# Side-chain swaps in an antibody Fv designed against CyaY

The target was the iron donor protein CyaY from Pseudomonadota.

Target sequence: MIESDFLQLTEKTFEEAEAFADANYPNSDSYREGNVLTIELEDGPSVVINRQEAMQEMWLAAPSGGFHFKHDADGSLRCTRDGVLFETYLQRALEGR

Starting Fv, numbered sequentially along each chain: VH: QVQLQQPGAELVMPGASVKLSCKASGYTSTYVASHWVKQRPGEGLEWIGEIFDAVGFRNDNQKFKGKATLTVDKSSSTAYMQLSSLTSEDSAVYYCARTDFYYSSTGGLDYWGQGTSVTVSS VL: DIQMTQSPSSLSASLGGKVTITCKASQDIYGELAWYQHKPGKGPRLLIHYAGYKAPGIPSRFSGSGSGRDYSFSISNLEPVDIATYYCLQYYGGNTFGAGTKLELK

Structure prediction before any mutation:
């Protein structure tokens, strides 16, 4: 994947993650510093999303562990272990799973 | 510049417990994963476990379940490892290490202490 | 659990020469492999991360490569300061060190 396309897709992913947290967890605080987005829950652990430019991956750290995501041929961001969408992992993480 | 400070040595009795410390200086981020590594004399490096407290993640090498307990104190930027029911097999150098999500994105263990030498006397 | 098989266990080489050390993972680790130098009395030193990226301040004579399960690490133009034990570490799932390679001079 061209690096500029990766950065554009992942910027959208960051924006969608923030919007999802704002809509479904209105007492959460999100903030972005460079390649790291942190979602701080009022009544739970933080969820940390890290963009790894050199690997062209997104990483997610959650209570269940650390997970790695790459874009498939259709541009969907999927876990490297099981092919499940990033959005599903994000939902699980915010639920404490 | 982050520095990880560990006590140089601990002498302990068999059957006792010891709590090892690893204090970061020059930096107080809560978004770090703290790791512990064991090396017996003449042997290789062995990963004990990790704790990333901000996200509620803990992962221990199964070999050390019941032996090592990892904790952190966020207010002092200190990671701890308690070793229980000490035997001569626990005599080793113990290193702490960290992965920092704000200032380093290598994905590996970026920062290391110089190690604490634990001797279990008999 | 992910196992790492590091080869060789020891290695003897001449100054100015080149050595290569390998690690094989029991499963795909997607390039999440690091190489460490360890000298007696000191903490380990990160040399290579993500299979092939040098850590800050690491000389160009150190290199790494690999993908999937198969990874290699090389030192060219060997110097006396390179005498050490070298370890791979997978950090994809948990963390697993290879058994180490002790580098000695001829």
């Amino acid at each position: 994947m061209i690096e500029s396309d990766f950065l554009q897709l992942t910027e959208k992913t960051f924006e969608e993650a923030e919007a999802f947290a704002d809509a479904n967890y209105p007492n959460s605080d999100s903030y972005r510093e460079g390649n790291v987005l942190t979602i701080e829950l009022e009544d739970g652990p933080s969820v940390v999303i890290n963009r790894q430019e050199a690997m062209q991956e997104m990483w997610l750290a959650a209570p269940s562990g650390g997970f790695h995501f790459k874009h498939d041929a259709d541009g969907s961001l999927r876990c490297t272990r099981d092919g499940v969408l990033f959005e599903t992992y994000l939902q699980r993480a915010l639920e404490g799973r | 510049q982050v520095q990880l400070q560990q006590p140089g040595a601990e002498l302990v009795m068999p059957g006792a417990s010891v709590k090892l410390s690893c204090k970061a200086s020059g930096y107080t981020s809560t978004y770090v994963a703290s790791h512990w590594v064991k090396q017996r004399p003449g042997e290789g490096l062995e990963w004990i476990g990790e704790i990333f407290d901000a996200v509620g993640f803990r992962n221990d090498n199964q070999k050390f379940k019941g032996k090592a307990t990892l904790t952190v104190d966020k207010s002092s930027s200190t990671a701890y490892m308690q070793l229980s029911s000490l035997t001569s097999e626990d005599s080793a150098v113990y290193y702490c290490a960290r992965t920092d999500f704000y200032y380093s994105s290598t994905g590996g263990l970026d920062y290391w202490g110089q190690g604490t030498s634990v001797t279990v006397s008999s | 659990d992910i196992q790492m098989t590091q080869s060789p266990s020891s290695l003897s080489a001449s100054l100015g020469g080149k050595v290569t050390i390998t690690c094989k993972a029991s499963q795909d680790i997607y390039g999440e492999l690091a190489w460490y130098q360890h000298k007696p009395g000191k903490g380990p030193r990160l040399l290579i991360h993500y299979a092939g990226y040098k850590a800050p301040g690491i000389p160009s004579r150190f290199s790494g490569s690999g993908s999937g399960r198969d990874y290699s690490f090389s030192i060219s133009n060997l110097e006396p300061v390179d005498i050490a034990t070298y370890y791979c570490l997978q950090y994809y799932g948990g963390n697993t060190f290879g058994a180490g390679t002790k580098l000695e001079l001829k």

Binding was never measured; every structure and effect described here is a computed prediction.

## 1. Heavy Y102L and light Y92D

In the starting design, heavy Y102 lay against target E33, while light Y92 rested on target R81 and formed a backbone hydrogen bond with it. Under heavy Y102L and light Y92D, predicted binding was essentially unaffected, and the start remained the working design. The leucine met target V36, the aspartate formed a salt bridge with R81, and light Y30 also reached that arginine. The new contacts apparently just replaced the old.

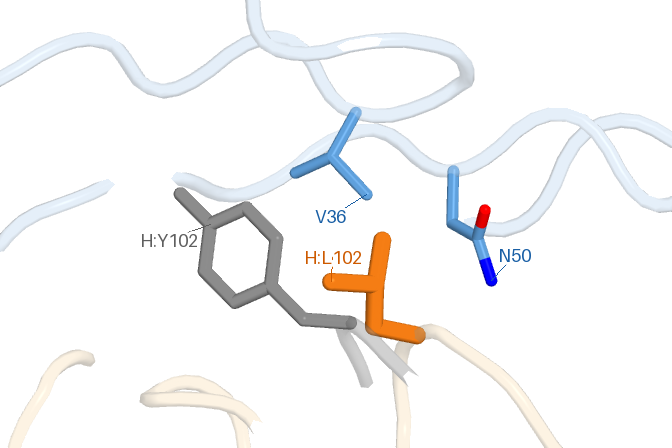
Heavy Y102L near target V36 and N50, with the old side chain in gray overlaid on the new pose, the new one in orange and target residues in blue. These views use one predicted model apiece and draw its polar contacts as dashes; the text goes by what most predictions agree on, which may be fewer bonds.

## 2. Heavy F52L and A54L

Heavy F52 touched target A61, and heavy A54 shared a main-chain hydrogen bond with target S46. Binding-wise, the double leucine mutant was modelled as unchanged, and it was not kept. L52 only grazed A61, L54 settled against target S46 and V48, and heavy Y31 left target T38. A gain at one position may have offset a loss at the other.

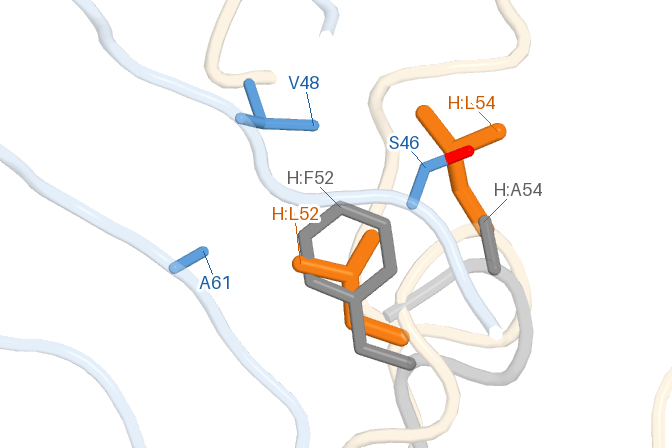
Heavy A54L and F52L with target S46, V48 and A61.

## 3. Heavy Y31G and light Y50L

Heavy Y31 covered target T38 and V48 and hydrogen-bonded to E40, while light Y50 lay against target M55 and W59. The mutant replacing both tyrosines showed reduced predicted binding and was discarded. Glycine made no lasting contact, and leucine retained only M55. Light E32 also stopped packing against target H68. New contacts from heavy F101 and Y103 seemingly could not make up for the lost aromatic surface.

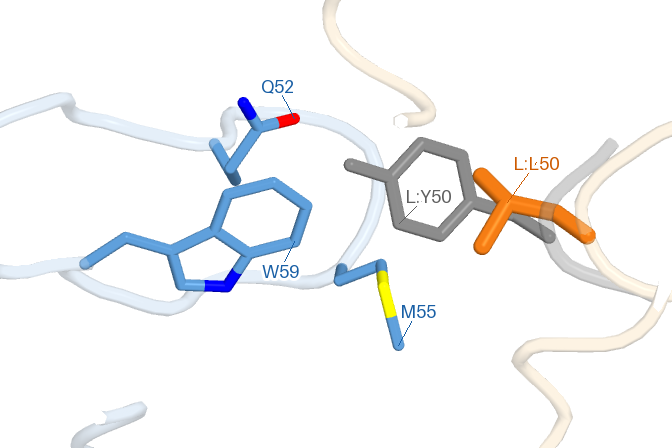
Light Y50L with target Q52, M55 and W59.

## 4. Heavy F57L and light Y92D

Heavy F57 lay across target loop residues S64 and G65, and light Y92 engaged target R81. Heavy F57L and light Y92D were evaluated together, and the predicted effect on binding was neutral, so neither was kept. Leucine reached only G65, while aspartate again paired with R81. Either the shorter reach mattered little or the salt bridge compensated for it.

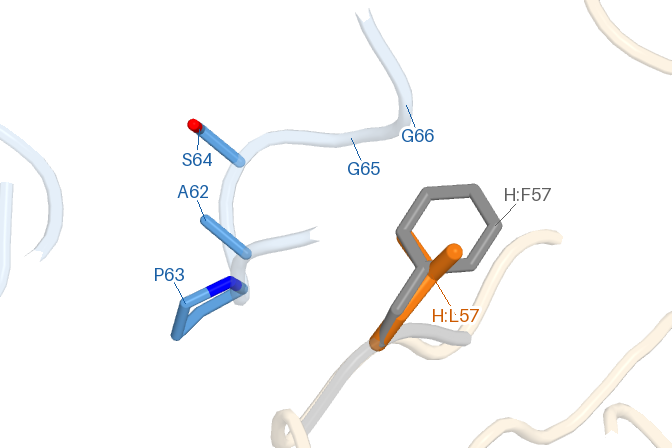
Heavy F57L beside target residues A62 to G66.

## 5. Heavy F101I and S105G with light E32K

Heavy F101 contacted target N50, heavy S105 brushed target Q52, and light E32 leaned on target H68 and hydrogen-bonded to it. Predicted binding with the three swaps held, and the working design stayed as it was. Isoleucine touched target N50 and W59, while glycine remained peripheral. Lysine stayed against H68 and formed a salt bridge with target E57, which may explain why the charge reversal was tolerated.

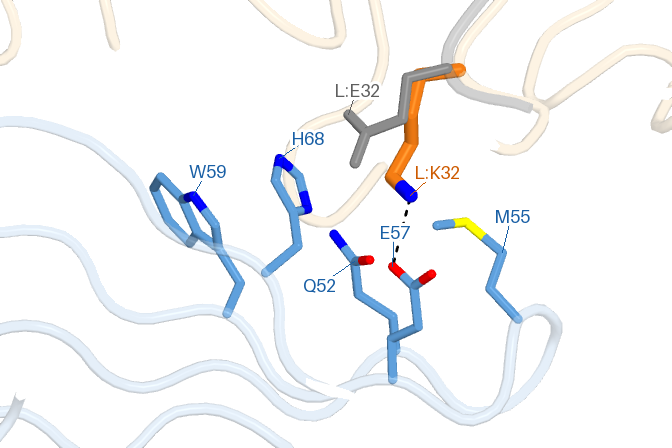
Light E32K with target E57, W59 and H68.

## 6. Heavy V55G and light G93S

Heavy V55 nestled among target S46, V48, A61 and A62, whereas light G93 scarcely reached target R81. Under heavy V55G and light G93S, predicted binding was far worse, and both were rejected. The mutant could not be placed reliably on the target, so its contacts were unknown. Removing valine from a largely nonpolar strand surface was the likelier cause, although the serine was not tested alone.

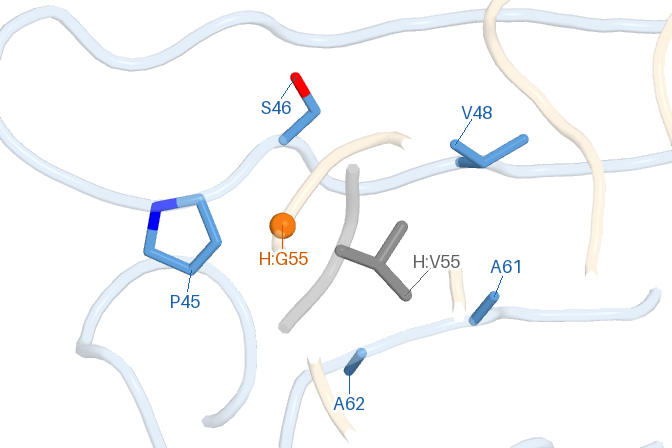
Heavy V55G overlaid on the working design's pose, with target S46, V48, A61 and A62.

## 7. Heavy S104P and light Y50S

Heavy S104 had no persistent partner, and light Y50 rested on target M55 and W59. Binding-wise, the mutant carrying heavy S104P and light Y50S was predicted to be improved, and it became the working design.

Proline made no lasting contact either, serine kept only M55, and light E32 lost its hydrogen bond to target H68. However, heavy F57 gained target P63, heavy F101 gained target A61, and heavy S105 formed a backbone hydrogen bond with target Q52. Proline restricts the backbone and may have shaped CDR-H3 favorably, but the two swaps were not separated.

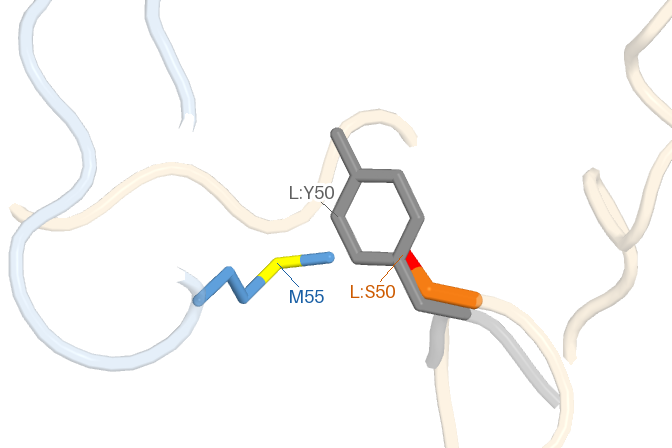
Light Y50S beside target M55, with the earlier binder overlaid on the new pose.

## 8. Heavy Y102R with light S50Y and Y92D

Heavy Y102 now touched target V36, light S50 touched target M55, and light Y92 still held target R81. The triple mutant showed improved binding in the prediction, and all three swaps were carried forward.

Arginine kept the V36 contact, the restored tyrosine met M55 and hydrogen-bonded to target E57, and aspartate formed its salt bridge with R81. Heavy S105 lost its bond to target Q52. Better polar pairing plausibly helped, though light Y92D had appeared in two neutral mutants and could not take the credit alone.

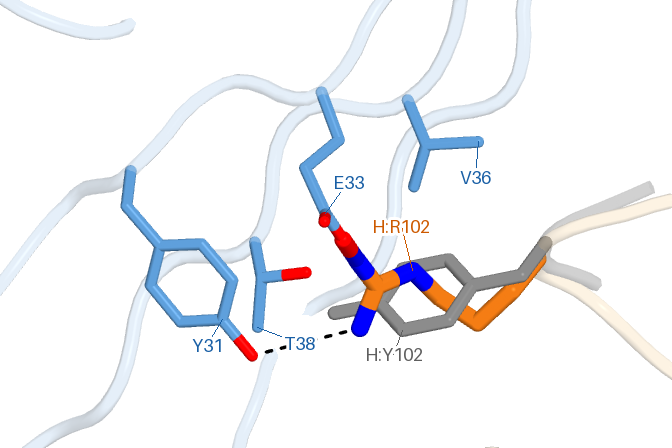
Heavy Y102R with target Y31, E33, V36 and T38.

## 9. Heavy V55M and light D92N

Heavy V55 sat against target A61 and A62, and light D92 was paired with target R81. The swaps to methionine and asparagine were evaluated for binding, and the computed verdict was strongly unfavorable. No reliable complex emerged, and the mutant was dropped. Methionine may have been too long for the valine's site, while uncharged asparagine could not preserve the salt bridge. Together with mutant 6, this suggested a narrow size preference at heavy position 55.

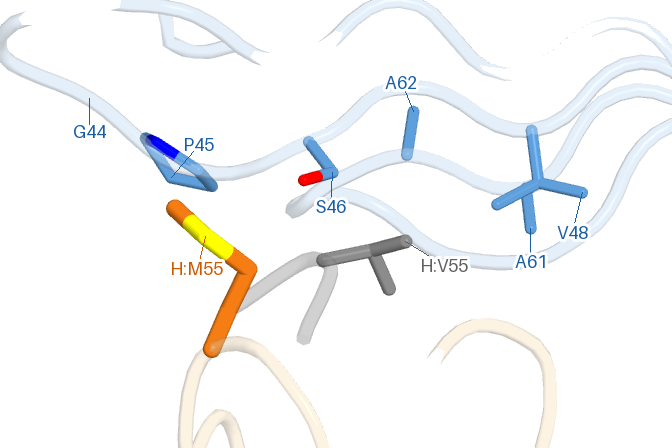
Heavy V55M overlaid on the working design's pose, with target S46, V48, A61 and A62.

## 10. Heavy A54L and F57L

Heavy A54 made its main-chain bond to target S46, and heavy F57 spanned target P63, S64 and G65. With leucine at both positions, modelled binding held level, and neither swap was adopted. L54 preserved the bond and added packing against target S46 and V48, while heavy Y31 hydrogen-bonded to target T38. L57 retained only G65, so the two changes may have cancelled.

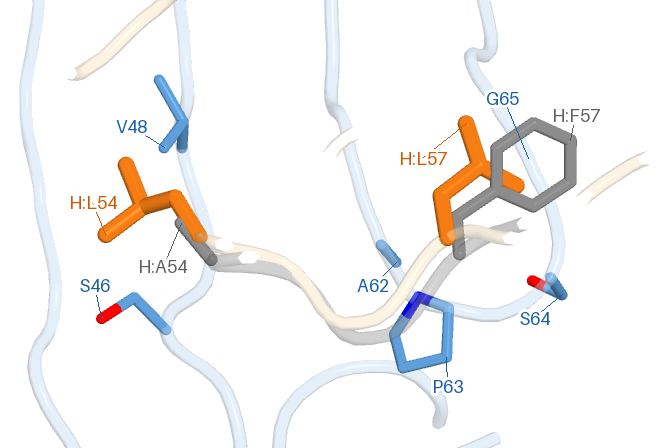
Heavy F57L and A54L with target S46, V48 and A62 to G65.

## 11. Heavy Y31G and light Y50F

Heavy Y31 rested on target V48, while light Y50 touched target M55 and hydrogen-bonded to E57. Under heavy Y31G and light Y50F, binding was predicted to be worse, and the working design stood. Glycine again lost contact. Phenylalanine kept M55 but lacked the hydroxyl needed for E57. Both mutants containing heavy Y31G had declined, hinting that this ring mattered, although both also altered light Y50.

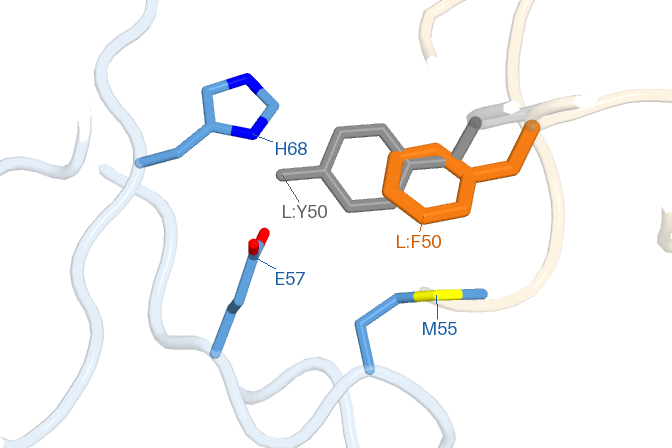
Light Y50F with target M55, E57 and H68.

## 12. Heavy A54L and light Y53L

Heavy A54 held target S46 through its backbone alone, and light Y53 lay against target M55. Binding-wise, the mutant with both changed to leucine was computed to be improved, and it became the working design.

Heavy L54 kept the backbone bond and covered target S46 and V48, and heavy Y31 gained a hydrogen bond to target T38. Light L53 had no stable contact. The added nonpolar packing probably paid off here because heavy F52 and F57 were intact, unlike in mutants 2 and 10, though light Y53L may also have contributed.

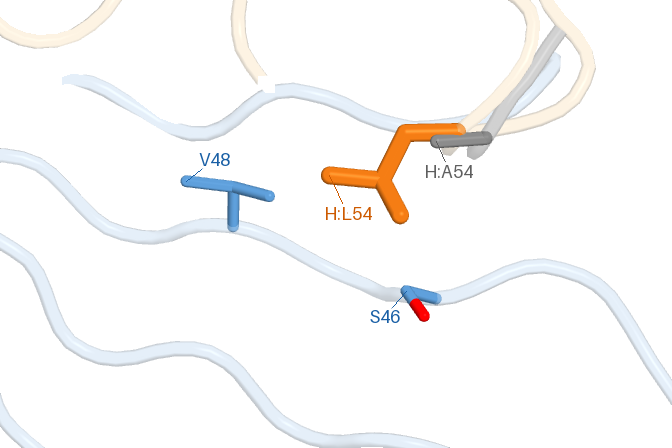
Heavy A54L with target S46 and V48.

## 13. Heavy F57L, Y103N and S105N

Heavy F57 covered target P63 to G65, heavy Y103 skimmed target N50 and Q52, and heavy S105 had no regular partner. The triple mutant showed reduced modelled binding and was set aside. L57 reached only G65, N103 made a backbone hydrogen bond to Q52, and N105 made only glancing contact. Heavy F101 lost target L60, heavy R102 its backbone bond to N50, and light E32 its salt bridge with target R81. These wider losses may explain why this mutant fared worse than earlier ones containing F57L.

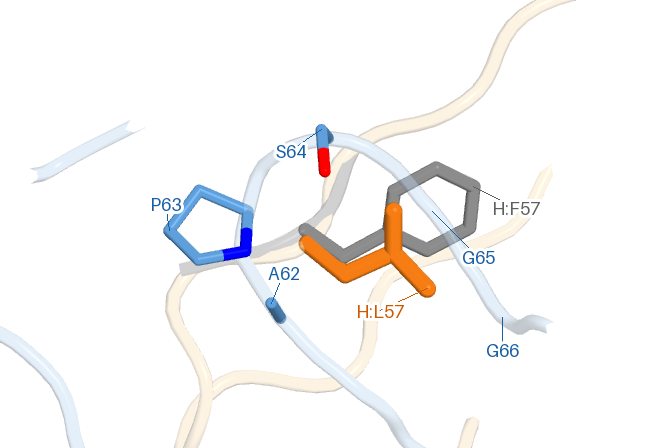
Heavy F57L with target residues A62 to G66.

## 14. Heavy G56R and G107F

Heavy G56 lay at the edge of target P45 and P63, and heavy G107 made no sustained contact. G56R and G107F were evaluated together, and their predicted effect on binding was unfavorable, so neither was retained. Arginine reached target G44 and P45 and phenylalanine reached target W59, but heavy R102 lost its backbone bond to target N50. Glycine permits backbone shapes that other residues resist, so the added contacts may have come with loop strain.

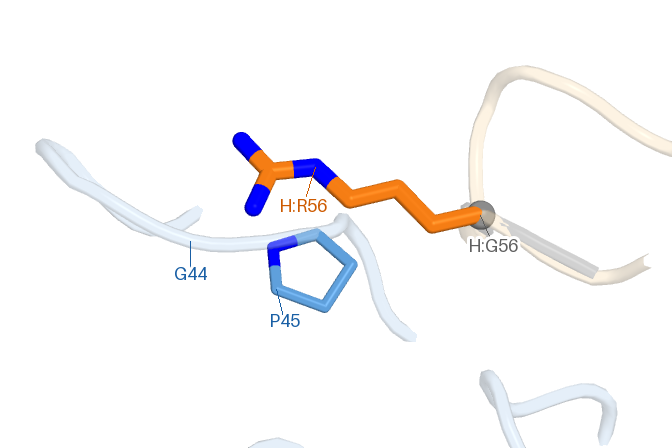
Heavy G56R with target G44 and P45.

## 15. Heavy F101L and S105N with light Y30H

Heavy F101 by now contacted target V48, N50, W59, L60 and A61, with a backbone hydrogen bond to N50. Heavy S105 was unengaged, and light Y30 lay against target R81. Predicted binding with the three swaps worsened sharply, and the mutant was rejected.

Leucine kept the backbone bond but packed only against W59. Asparagine bonded to the backbone of target A54, and histidine to that of target T80. Light E32 and D92 both lost their salt bridges to R81, and heavy R102 its bond to N50. The new hydrogen bonds were probably poor compensation for the ring's broad coverage and the charge pairs.

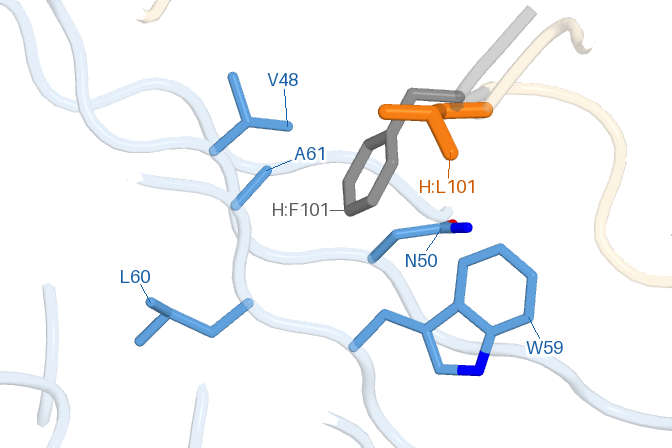
Heavy F101L with target V48, N50, W59, L60 and A61.

## 16. Heavy F57L and light E32D

Heavy F57 lay along target P63 to G65, while light E32 hydrogen-bonded to target H68 and formed a salt bridge with R81. Under heavy F57L and light E32D, expected binding was worse, and neither was kept. Leucine again held only G65. Aspartate retained H68 but lost R81 and sat near the like charge of target E57, and light Y30 shifted from R81 to target T80. The shorter acid seemed to exchange attraction for repulsion.

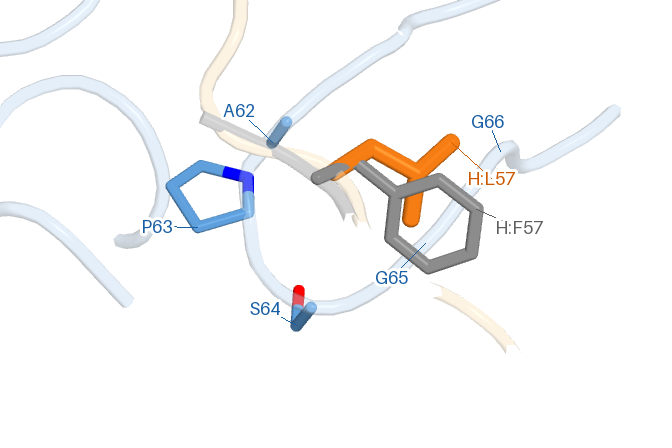
Heavy F57L alongside target residues A62 to G66.

## 17. Heavy G56R and light Y30H

Heavy G56 was in faint contact with target P45 and P63, and light Y30 rested on target R81. The mutant with arginine and histidine at these sites showed reduced predicted binding and was not pursued. Arginine again met target G44 and P45, while histidine left R81 and merely brushed target T80. Light D92 gained a backbone bond to R81. Losing either glycine's flexibility or tyrosine's packing could have caused the decline.

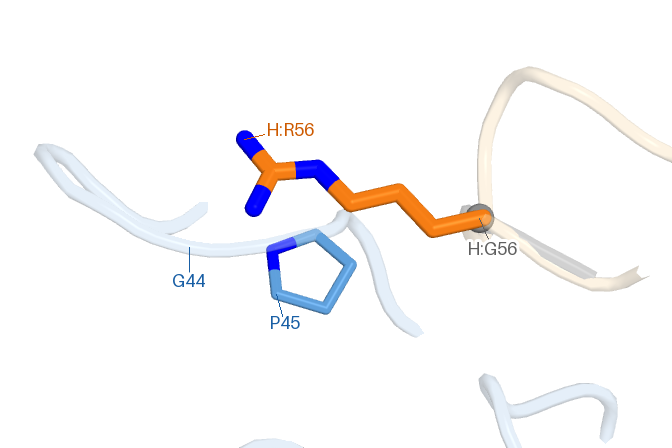
Heavy G56R beside target G44 and P45.

## 18. Heavy L54V and light E32T

Heavy L54 covered target S46 and V48, and light E32 linked target H68 and R81. Heavy L54V and light E32T were evaluated for binding, and the prediction was strongly unfavorable, leaving the working design in place. Valine kept only the main-chain bond to S46, threonine hardly reached target W59 and H68, and heavy F101 stopped packing against target N50 and L60. Shortening both side chains, and removing a charge, probably weakened two parts of the interface at once.

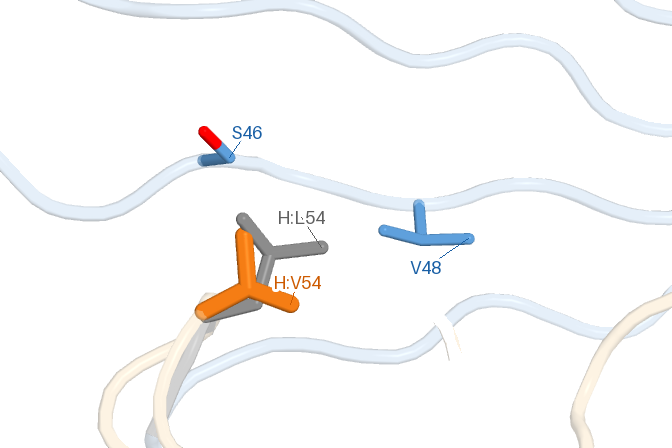
Heavy L54V with target S46 and V48.

## The best design and what CyaY favored

Mutant 12 was the best design overall, with predicted binding far better than that of the start and a confidently modelled interface. It carried heavy A54L, Y102R and S104P with light Y53L and Y92D; light Y50 had been replaced and then restored.

Final sequence: VH: QVQLQQPGAELVMPGASVKLSCKASGYTSTYVASHWVKQRPGEGLEWIGEIFDLVGFRNDNQKFKGKATLTVDKSSSTAYMQLSSLTSEDSAVYYCARTDFRYPSTGGLDYWGQGTSVTVSS VL: DIQMTQSPSSLSASLGGKVTITCKASQDIYGELAWYQHKPGKGPRLLIHYAGLKAPGIPSRFSGSGSGRDYSFSISNLEPVDIATYYCLQYDGGNTFGAGTKLELK

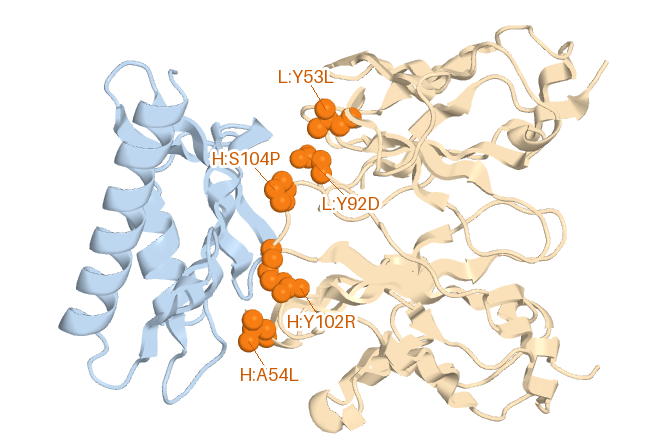
The final complex, with the target in pale blue, the binder in pale orange and side chains differing from the start as orange spheres.

Because swaps were always combined, the preferences at single positions remained inferences. The predictions favored nonpolar coverage of the target strands around V48 and A61, with a broad ring at heavy 101, compact valine at heavy 55, leucine at heavy 54, and aromatics at heavy 31 and 52. Phenylalanine at heavy 57 extended this coverage over the target's P63 to G65 loop, although leucine was sometimes tolerated. Heavy R102 contacted target V36 and N50, and heavy P104 may have supported its loop.

On the light chain, the predictions favored surrounding target R81 with glutamate at 32, aspartate at 92 and tyrosine at 30. Light position 50, facing target M55, was more permissive, since serine and tyrosine each appeared in an improved mutant. The predictions argued against glycine or methionine at heavy 55, glycine at heavy 31 and arginine at heavy 56. Once the wider network had formed, they also argued against shrinking heavy F101, heavy L54 or light E32, and against giving up those central contacts for new ones at the rim.